# Mutating a minibinder against SdhE

The target is FAD assembly factor SdhE from *Laribacter hongkongensis*.

Target sequence: MPHHHELHRCLSEGPESGQGDRQHQGHDGHPGDLMMDSRYDRAARQRIRWHSRRGLLEMDLVLTRFLDRHFDTLGDEEMDAYVRLLELIDTEFLEIVNGKRDVDDPALQPLVDMLRAV

Starting binder: GEELRNEEYYELVRTFYTRFANFFKEILKENEDDDEELKEEFKETFRYQYDNFKAYADRYGLDKEVLRELEDIYLEL

Predicted starting complex, target first:
């Protein structure tokens, strides 16, 4: 099984690009002010949703439920934790979600708890 | 037997691959007017995941028809 995705570069670089007005619309309104209030703009959030599809059935079922329930309400710290978990290899990530392996960093534990509860 | 096991895996894998194909089409459509760089990232990841799906189907001896929708997308990229 492949152990590494180059996800850390993709996810960490997401907010760097796409801050320009790439939309066809040039109006003044800000949908939800996500670009002004969060480090995770629309493009970054779409990258994260896309990388939540791991190609492993059990993992993808858990992550789909997690995204449906929590994704739109995650704050930046919670999103940071989720991005770090997505950088794990699939077997390690699944073992953590199933409670067979613990995380070492207490900053990740609240998100791990959310993933285990879905 | 193995035929019963393959039929179970076939249905599970078919459902999963169809959902993945539909999600990819939806996310490309949602970003149709957006940055070409973002769309290229999605396509690049799709190609990687397709290789994994193909290896999985080969490993478990599944009928290649399970990959049809994914392969159609892959060839268009």
């Amino acid at each position: 099984m492949p152990h590494h995705h180059e996800l850390h570069r993709c996810l960490s670089e997401g907010p760097e690009s796409g801050q320009g007005d790439r939309q066809h619309q040039g109006h003044d309104g800000h949908p939800g002010d996500l670009m002004m209030d969060s480090r995770y703009d629309r493009a970054a959030r779409q990258r994260i949703r896309w990388h939540s599809r791991r190609g492993l059935l059990e993992m993808d079922l858990v992550l789909t439920r997690f995204l449906d329930r929590h994704f739109d309400t995650l704050g930046d710290e919670e999103m940071d934790a989720y991005v770090r978990l997505l950088e794990l290899i699939d077997t390690e990530f699944l073992e953590i979600v199933n409670g067979k392996r613990d995380v070492d960093d207490p900053a990740l534990q609240p998100l791990v708890d959310m993933l285990r509860a879905v | 037997g193995e035929e019963l096991r393959n039929e179970e895996y076939y249905e599970l894998v078919r459902t999963f691959y169809t959902r993945f194909a539909n999600f990819f089409k939806e996310i490309l459509k949602e970003n149709e007017d957006d940055d070409e760089e973002l769309k290229e990232e999605f396509k690049e990841t799709f190609r990687y995941q397709y290789d994994n799906f193909k290896a999985y189907a080969d490993r478990y001896g599944l009928d290649k028809e399970v990959l049809r929708e994914l392969e159609d997308i892959y060839l268009e990229l």

All structures and outcomes here are computed predictions, not measurements.

## Ile27Met

Binder Ile27 sits in helix 1, with no reliable contacts because the starting design doesn't dock confidently. Ile27Met is predicted to be affinity-enhancing and becomes the current lead. Met27 packs against target Gln46, Arg49 and Trp50, probably because its flexible, unbranched chain can mold to that surface.

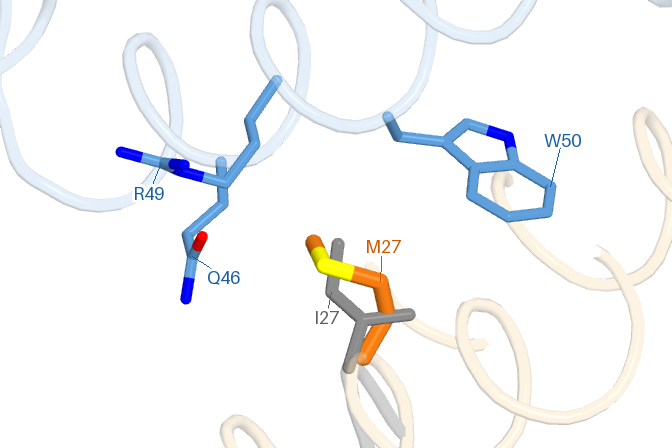
Ile27Met by target Gln46, Arg49 and Trp50, with the old side chain gray, the new one orange and target residues blue. In every panel, a dashed line is a polar contact in that particular model; the text follows the consensus of the predictions, so the two can differ.

## Glu26Arg/Leu38Asp/Arg68Asp

Leu38, in helix 2, rests against target Ala43, Gln46 and Arg47, while Glu26 and Arg68 make no consistent contact. The predicted binding outlook is strongly negative. Confident docking is lost, plausibly because aspartate can't replace leucine's hydrophobic packing, though the mutations aren't separated.

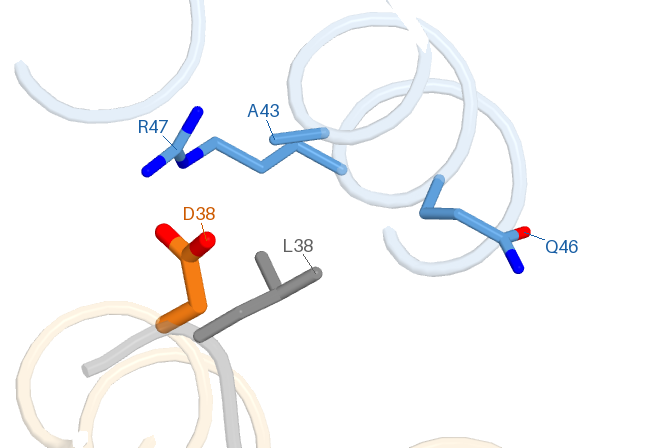
Leu38Asp overlaid on the lead's pose, near target Ala43, Gln46 and Arg47.

## Phe20Met

Phe20, in helix 1, lies against target Trp50 and Arg53. Predicted affinity goes down. No reliable pose emerges, which suggests that methionine neither reproduces the ring's packing nor offers a good polar contact instead.

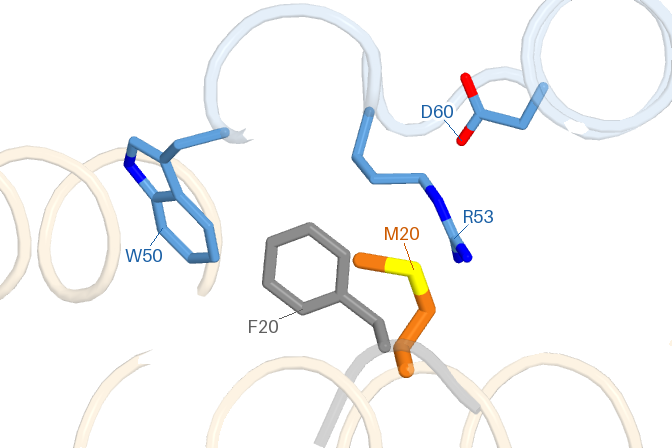
Phe20Met overlaid on the lead's pose, near target Trp50 and Arg53.

## Tyr9Met/Glu26Arg/Leu38Asp

Of these three, only Leu38 steadily touches the target, at Ala43, Gln46 and Arg47. The complex is predicted to be much less stable. Docking is again uncertain, and Leu38Asp is again the natural suspect, but Glu26Arg has accompanied it both times.

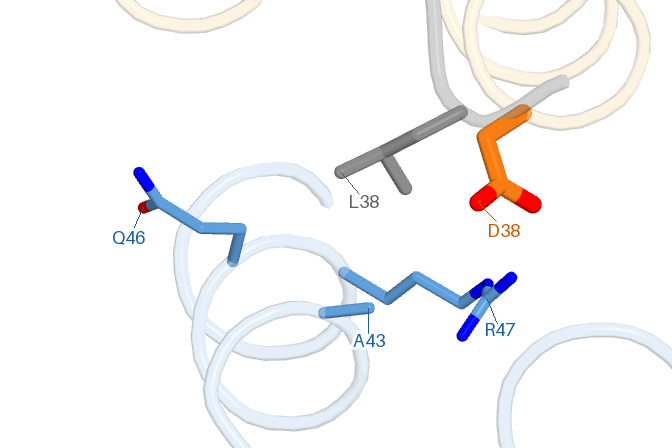
Leu38Asp placed on the lead's pose beside target Ala43, Gln46 and Arg47.

## Phe16Trp

Phe16, in helix 1, contacts target loop residue Gly55 and nearby Leu57. The mutation is classed as affinity-neutral in the prediction, so the lead stays. The larger ring also reaches target Leu56 and Asp60, and binder Glu41 gains a hydrogen bond to target His51. The contacts don't explain why this brings no gain.

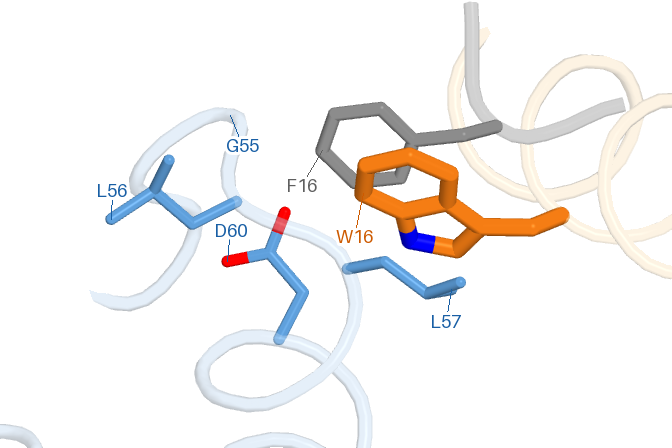
Phe16Trp with target Gly55, Leu56, Leu57 and Asp60.

## Gln49Asn/Ile73Phe

Neither Gln49 (helix 2) nor Ile73 (helix 3) has a steady target contact. The computed binding outlook is very poor. The pose becomes unreliable, with no explanation in the contacts. Perhaps the bulkier Phe73 disturbs the binder's own packing.

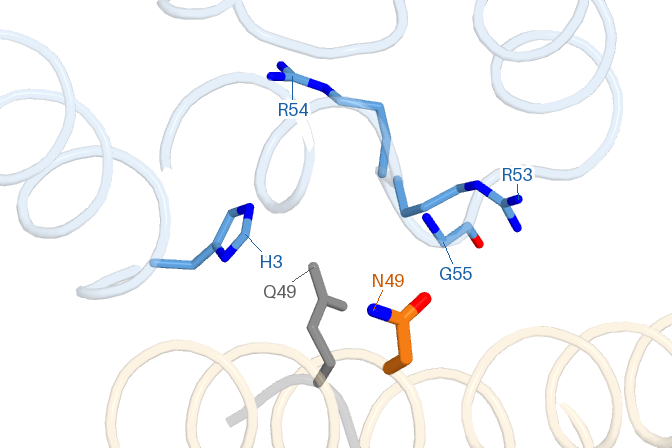
Gln49Asn overlaid on the lead's pose, near target Arg53, Arg54 and Gly55.

## Phe16Trp/Arg19Gly

Phe16 touches target Gly55 and Leu57, and Arg19, one turn along, grazes target Arg53. Predicted affinity goes up, making this the current lead. Trp16 packs against target Gly55, Leu56 and Leu57 and now hydrogen-bonds to Asp60, while binder Leu38 loses touch with target Ala43.

Since Phe16Trp alone is neutral, Arg19Gly makes the difference, at least alongside tryptophan. Gly19 still only brushes target Arg53, so the benefit may come from removing a positive charge near that arginine.

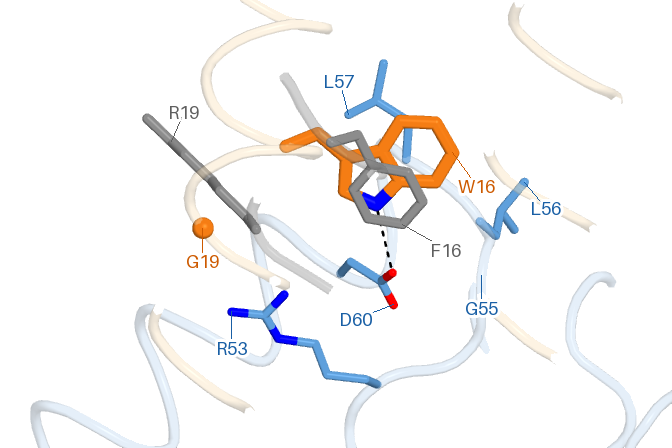
Phe16Trp/Arg19Gly with target Arg53, Gly55, Leu56, Leu57 and Asp60.

## Phe20Glu/Phe23Asn/Leu38Ala

Phe20 and Phe23 both cover target Trp50 and Arg53, Phe23 also reaches Arg49, and Leu38 touches target Arg47. The modelled complex is far less stable. It has no dependable pose, likely because three hydrophobic contacts are stripped back at once.

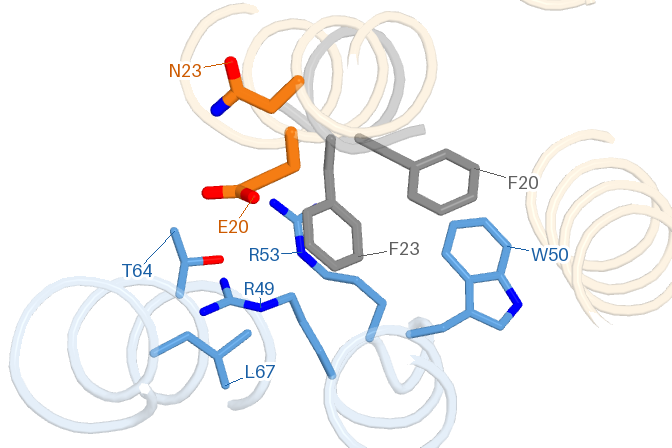
Phe20Glu/Phe23Asn overlaid on the lead's pose, near target Arg49, Trp50 and Arg53.

## Glu41Arg/Tyr48Glu

In helix 2, Glu41 forms a salt bridge with target Arg47, and Tyr48 skims target Pro2. The pair is predicted to be strongly affinity-reducing. Docking becomes uncertain. Swapping a salt bridge for two facing positive charges is a likely cause, though Tyr48Glu may contribute.

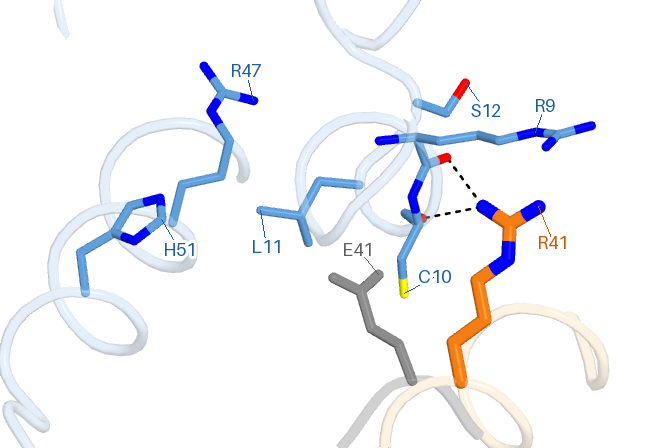
Glu41Arg with target Arg47 and His51.

## Phe24Tyr/Tyr48Phe

Phe24, in helix 1, leans on target Trp50, while Tyr48 has only slight contact with target Pro2. The predicted binding outlook is neutral, and the lead is unchanged. Tyr24 keeps the Trp50 contact and Phe48 meets target His3. Binder Glu41 gains a hydrogen bond to target His51, while binder Asn31 loses one to target Gln46. Both swaps keep a ring, which probably explains the tolerance.

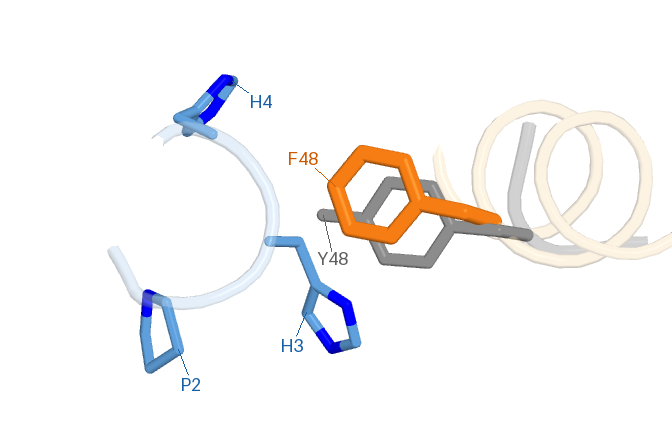
Tyr48Phe with target Pro2, His3 and His4.

## Glu30Arg/Asn31Gln

Near the end of helix 1, Glu30 makes a backbone hydrogen bond with target Arg42, and Asn31 hydrogen-bonds to target Arg42 and Gln46. Predicted affinity drops sharply. The variant doesn't dock convincingly. Arg30 may repel target Arg42, and the longer Gln31 may overshoot its partners.

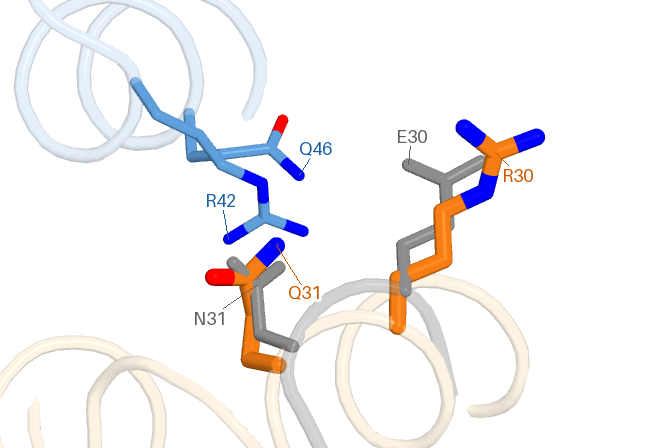
Glu30Arg/Asn31Gln overlaid on the lead's pose, near target Arg42 and Gln46.

## Glu41Val/Phe46Leu

Glu41 pairs with target Arg47, and Phe46, also in helix 2, just reaches target Trp50. The complex is expected to be much less stable. No trustworthy pose remains. Valine can't form the salt bridge, and the smaller Leu46 might loosen the binder's core.

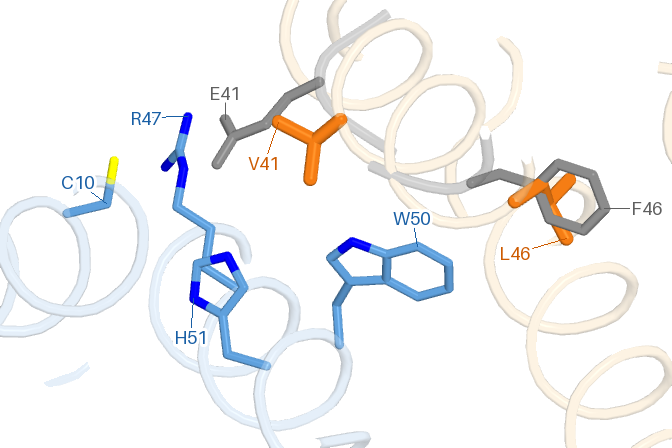
Glu41Val/Phe46Leu overlaid on the lead's pose, near target Arg47, Trp50 and His51.

## Phe23Val/Asn52Lys

Phe23 spans target Arg49, Trp50 and Arg53, while Asn52, in helix 2, has no regular partner. The prediction classes this variant as strongly affinity-reducing.

The binder shifts, and Val23 keeps only target Trp50 and Arg53. Lys52 gains a salt bridge to target Asp90, a hydrogen bond to the Arg54 backbone and packing on Gly55, and binder Gln49 meets target Arg54. However, binder Glu30 and Asn31 lose their bonds to target Arg42, and Asn31 its packing on target Gln46. The new contacts apparently can't make up for these losses and the missing ring.

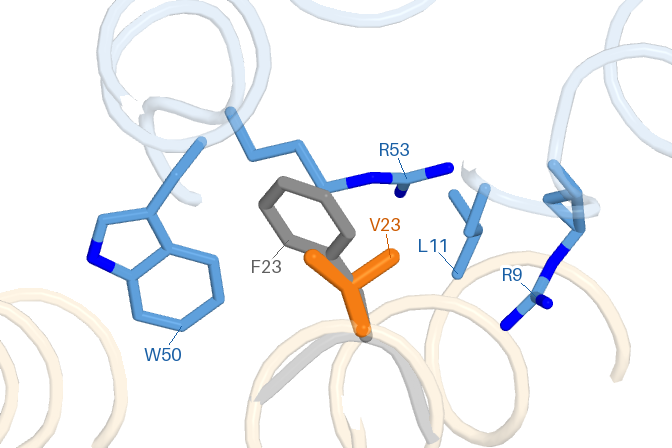
Phe23Val near target Trp50 and Arg53, with the lead overlaid on the variant's pose.

## Phe24Asn/Phe46Met

Both phenylalanines touch target Trp50, Phe46 only lightly. The modelled binding outlook is strongly negative. The pose is uncertain, perhaps because losing two rings weakens both the Trp50 contact and the packing between the binder's helices.

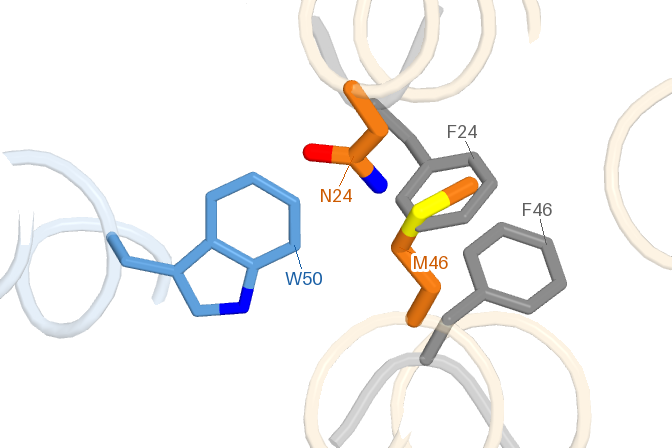
Phe24Asn/Phe46Met with target Trp50.

## Glu30Phe/Leu38Asp/Glu41Asn

Glu30 has its backbone bond with target Arg42, and Leu38 and Glu41 both engage target Arg47. Predicted affinity falls steeply. There is no confident docking, possibly because Arg47 loses both leucine's packing and its salt bridge to position 41.

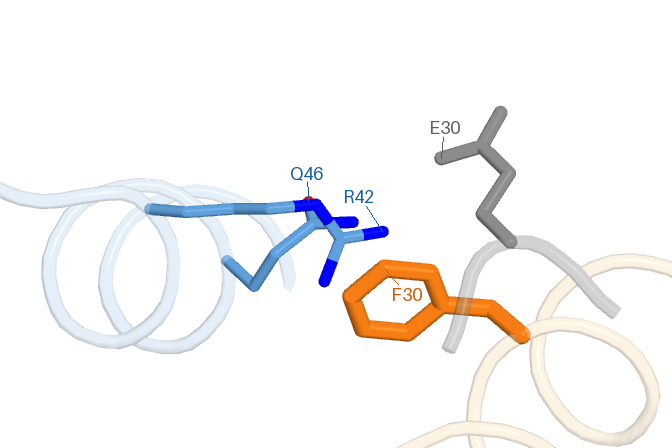
Glu30Phe overlaid on the lead's pose, near target Arg42 and Gln46.

## Val13Tyr/Phe24Trp/Met27Tyr

Along helix 1, Val13 grazes target Leu57, Phe24 touches target Trp50, and Met27 covers target Gln46, Arg49 and Trp50. The computed complex is far less stable. No reliable pose forms. All three side chains grow, so crowding is a reasonable guess.

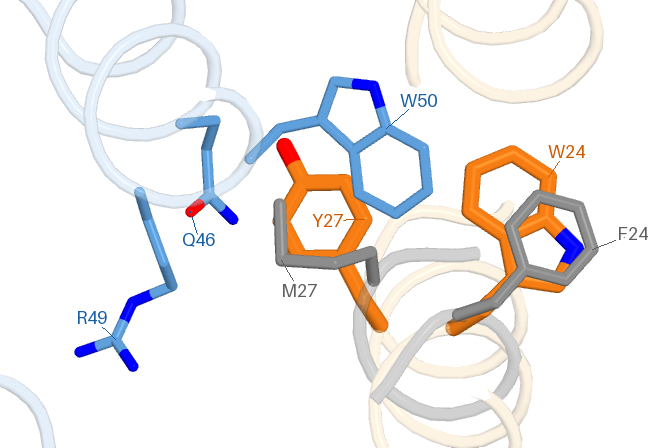
Phe24Trp/Met27Tyr overlaid on the lead's pose, near target Gln46, Arg49 and Trp50.

## Phe20Ser/Glu41Asp/Gln49Asn

Phe20 packs against target Trp50 and Arg53, Glu41 pairs with target Arg47, and Gln49 skims the target's Arg53–Gly55 loop. The combination is predicted to be strongly affinity-enhancing and becomes the current lead.

The pose shifts, and Ser20 hydrogen-bonds to target Arg53. Asp41 keeps the salt bridge and adds hydrogen bonds to target Trp50 and His51. Asn49 nestles against the loop, hydrogen-bonding to the backbone of all three residues. Binder Phe24 moves from target Trp50 to Arg53, while binder Asn31 and Leu38 pick up Trp50. Binder Glu30 loses its bond with target Arg42, and binder Leu12 leaves target Leu57.

Shorter side chains plausibly let the binder settle where its polar groups pair well. No single mutation can take the credit, and Gln49Asn fares very differently with Ile73Phe on an earlier lead.

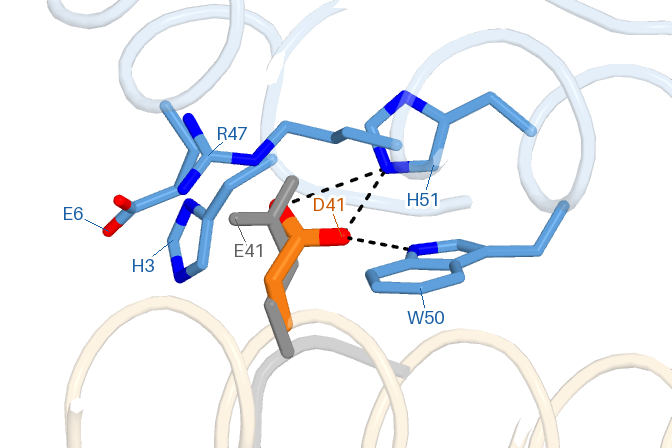
Glu41Asp near target Arg47, Trp50 and His51, with the previous lead overlaid on the variant's pose.

## Leu38Pro/Tyr48Phe

Leu38 now packs against target Ala43, Arg47 and Trp50, and Tyr48 lies against target Arg54 and Asp90, hydrogen-bonding to the latter. The predicted binding outlook is very unfavorable, so the lead stands. Confident docking disappears. Proline probably distorts helix 2, and Phe48 lacks the hydroxyl, which had no target partner when this swap was tolerated earlier.

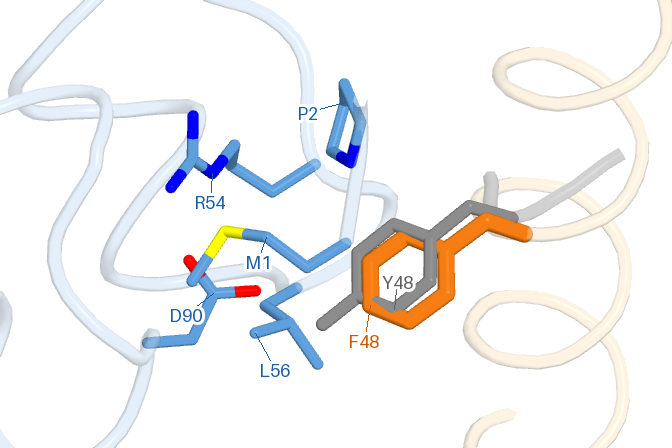
Tyr48Phe overlaid on the lead's pose, near target Arg54 and Asp90.

## What the predictions favor

The best design overall carries Phe16Trp/Arg19Gly/Phe20Ser/Met27's parent swap Ile27Met, together with Glu41Asp/Gln49Asn. It docks confidently and is predicted to bind far better than the start.

Final binder: GEELRNEEYYELVRTWYTGSANFFKEMLKENEDDDEELKEDFKETFRYNYDNFKAYADRYGLDKEVLRELEDIYLEL

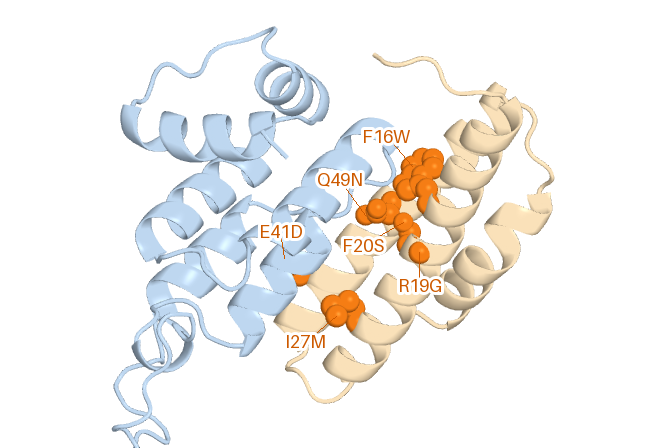
The final complex, with the target pale blue, the binder pale orange and the mutated side chains as orange spheres.

The predictions favor a mostly hydrophobic cradle for target Trp50, built from binder Phe23, Met27, Leu38 and Phe42 and edged by Asn31 and Thr45. Binder Phe24 supplies a ring against target Arg53, and Trp16 a larger one across target Gly55–Leu57, with a hydrogen bond to Asp60.

Around that center, they favor short polar side chains: binder Ser20 for target Arg53, Asn49 and Asn52 for the target loop's backbone, and the acidic Asp41 for target Arg47, Trp50 and His51. At the edges, binder Asp34 pairs with target Arg42, and binder Tyr48 with target Asp90.

Though the evidence comes mostly from combined mutations, the predictions argue against positive charge at binder positions 19, 30 and 41, losing the acid at 41, and aspartate, alanine or proline at 38. They also disfavor removing the rings at 23 and 24, or adding bulk at 13, 24 and 27 together.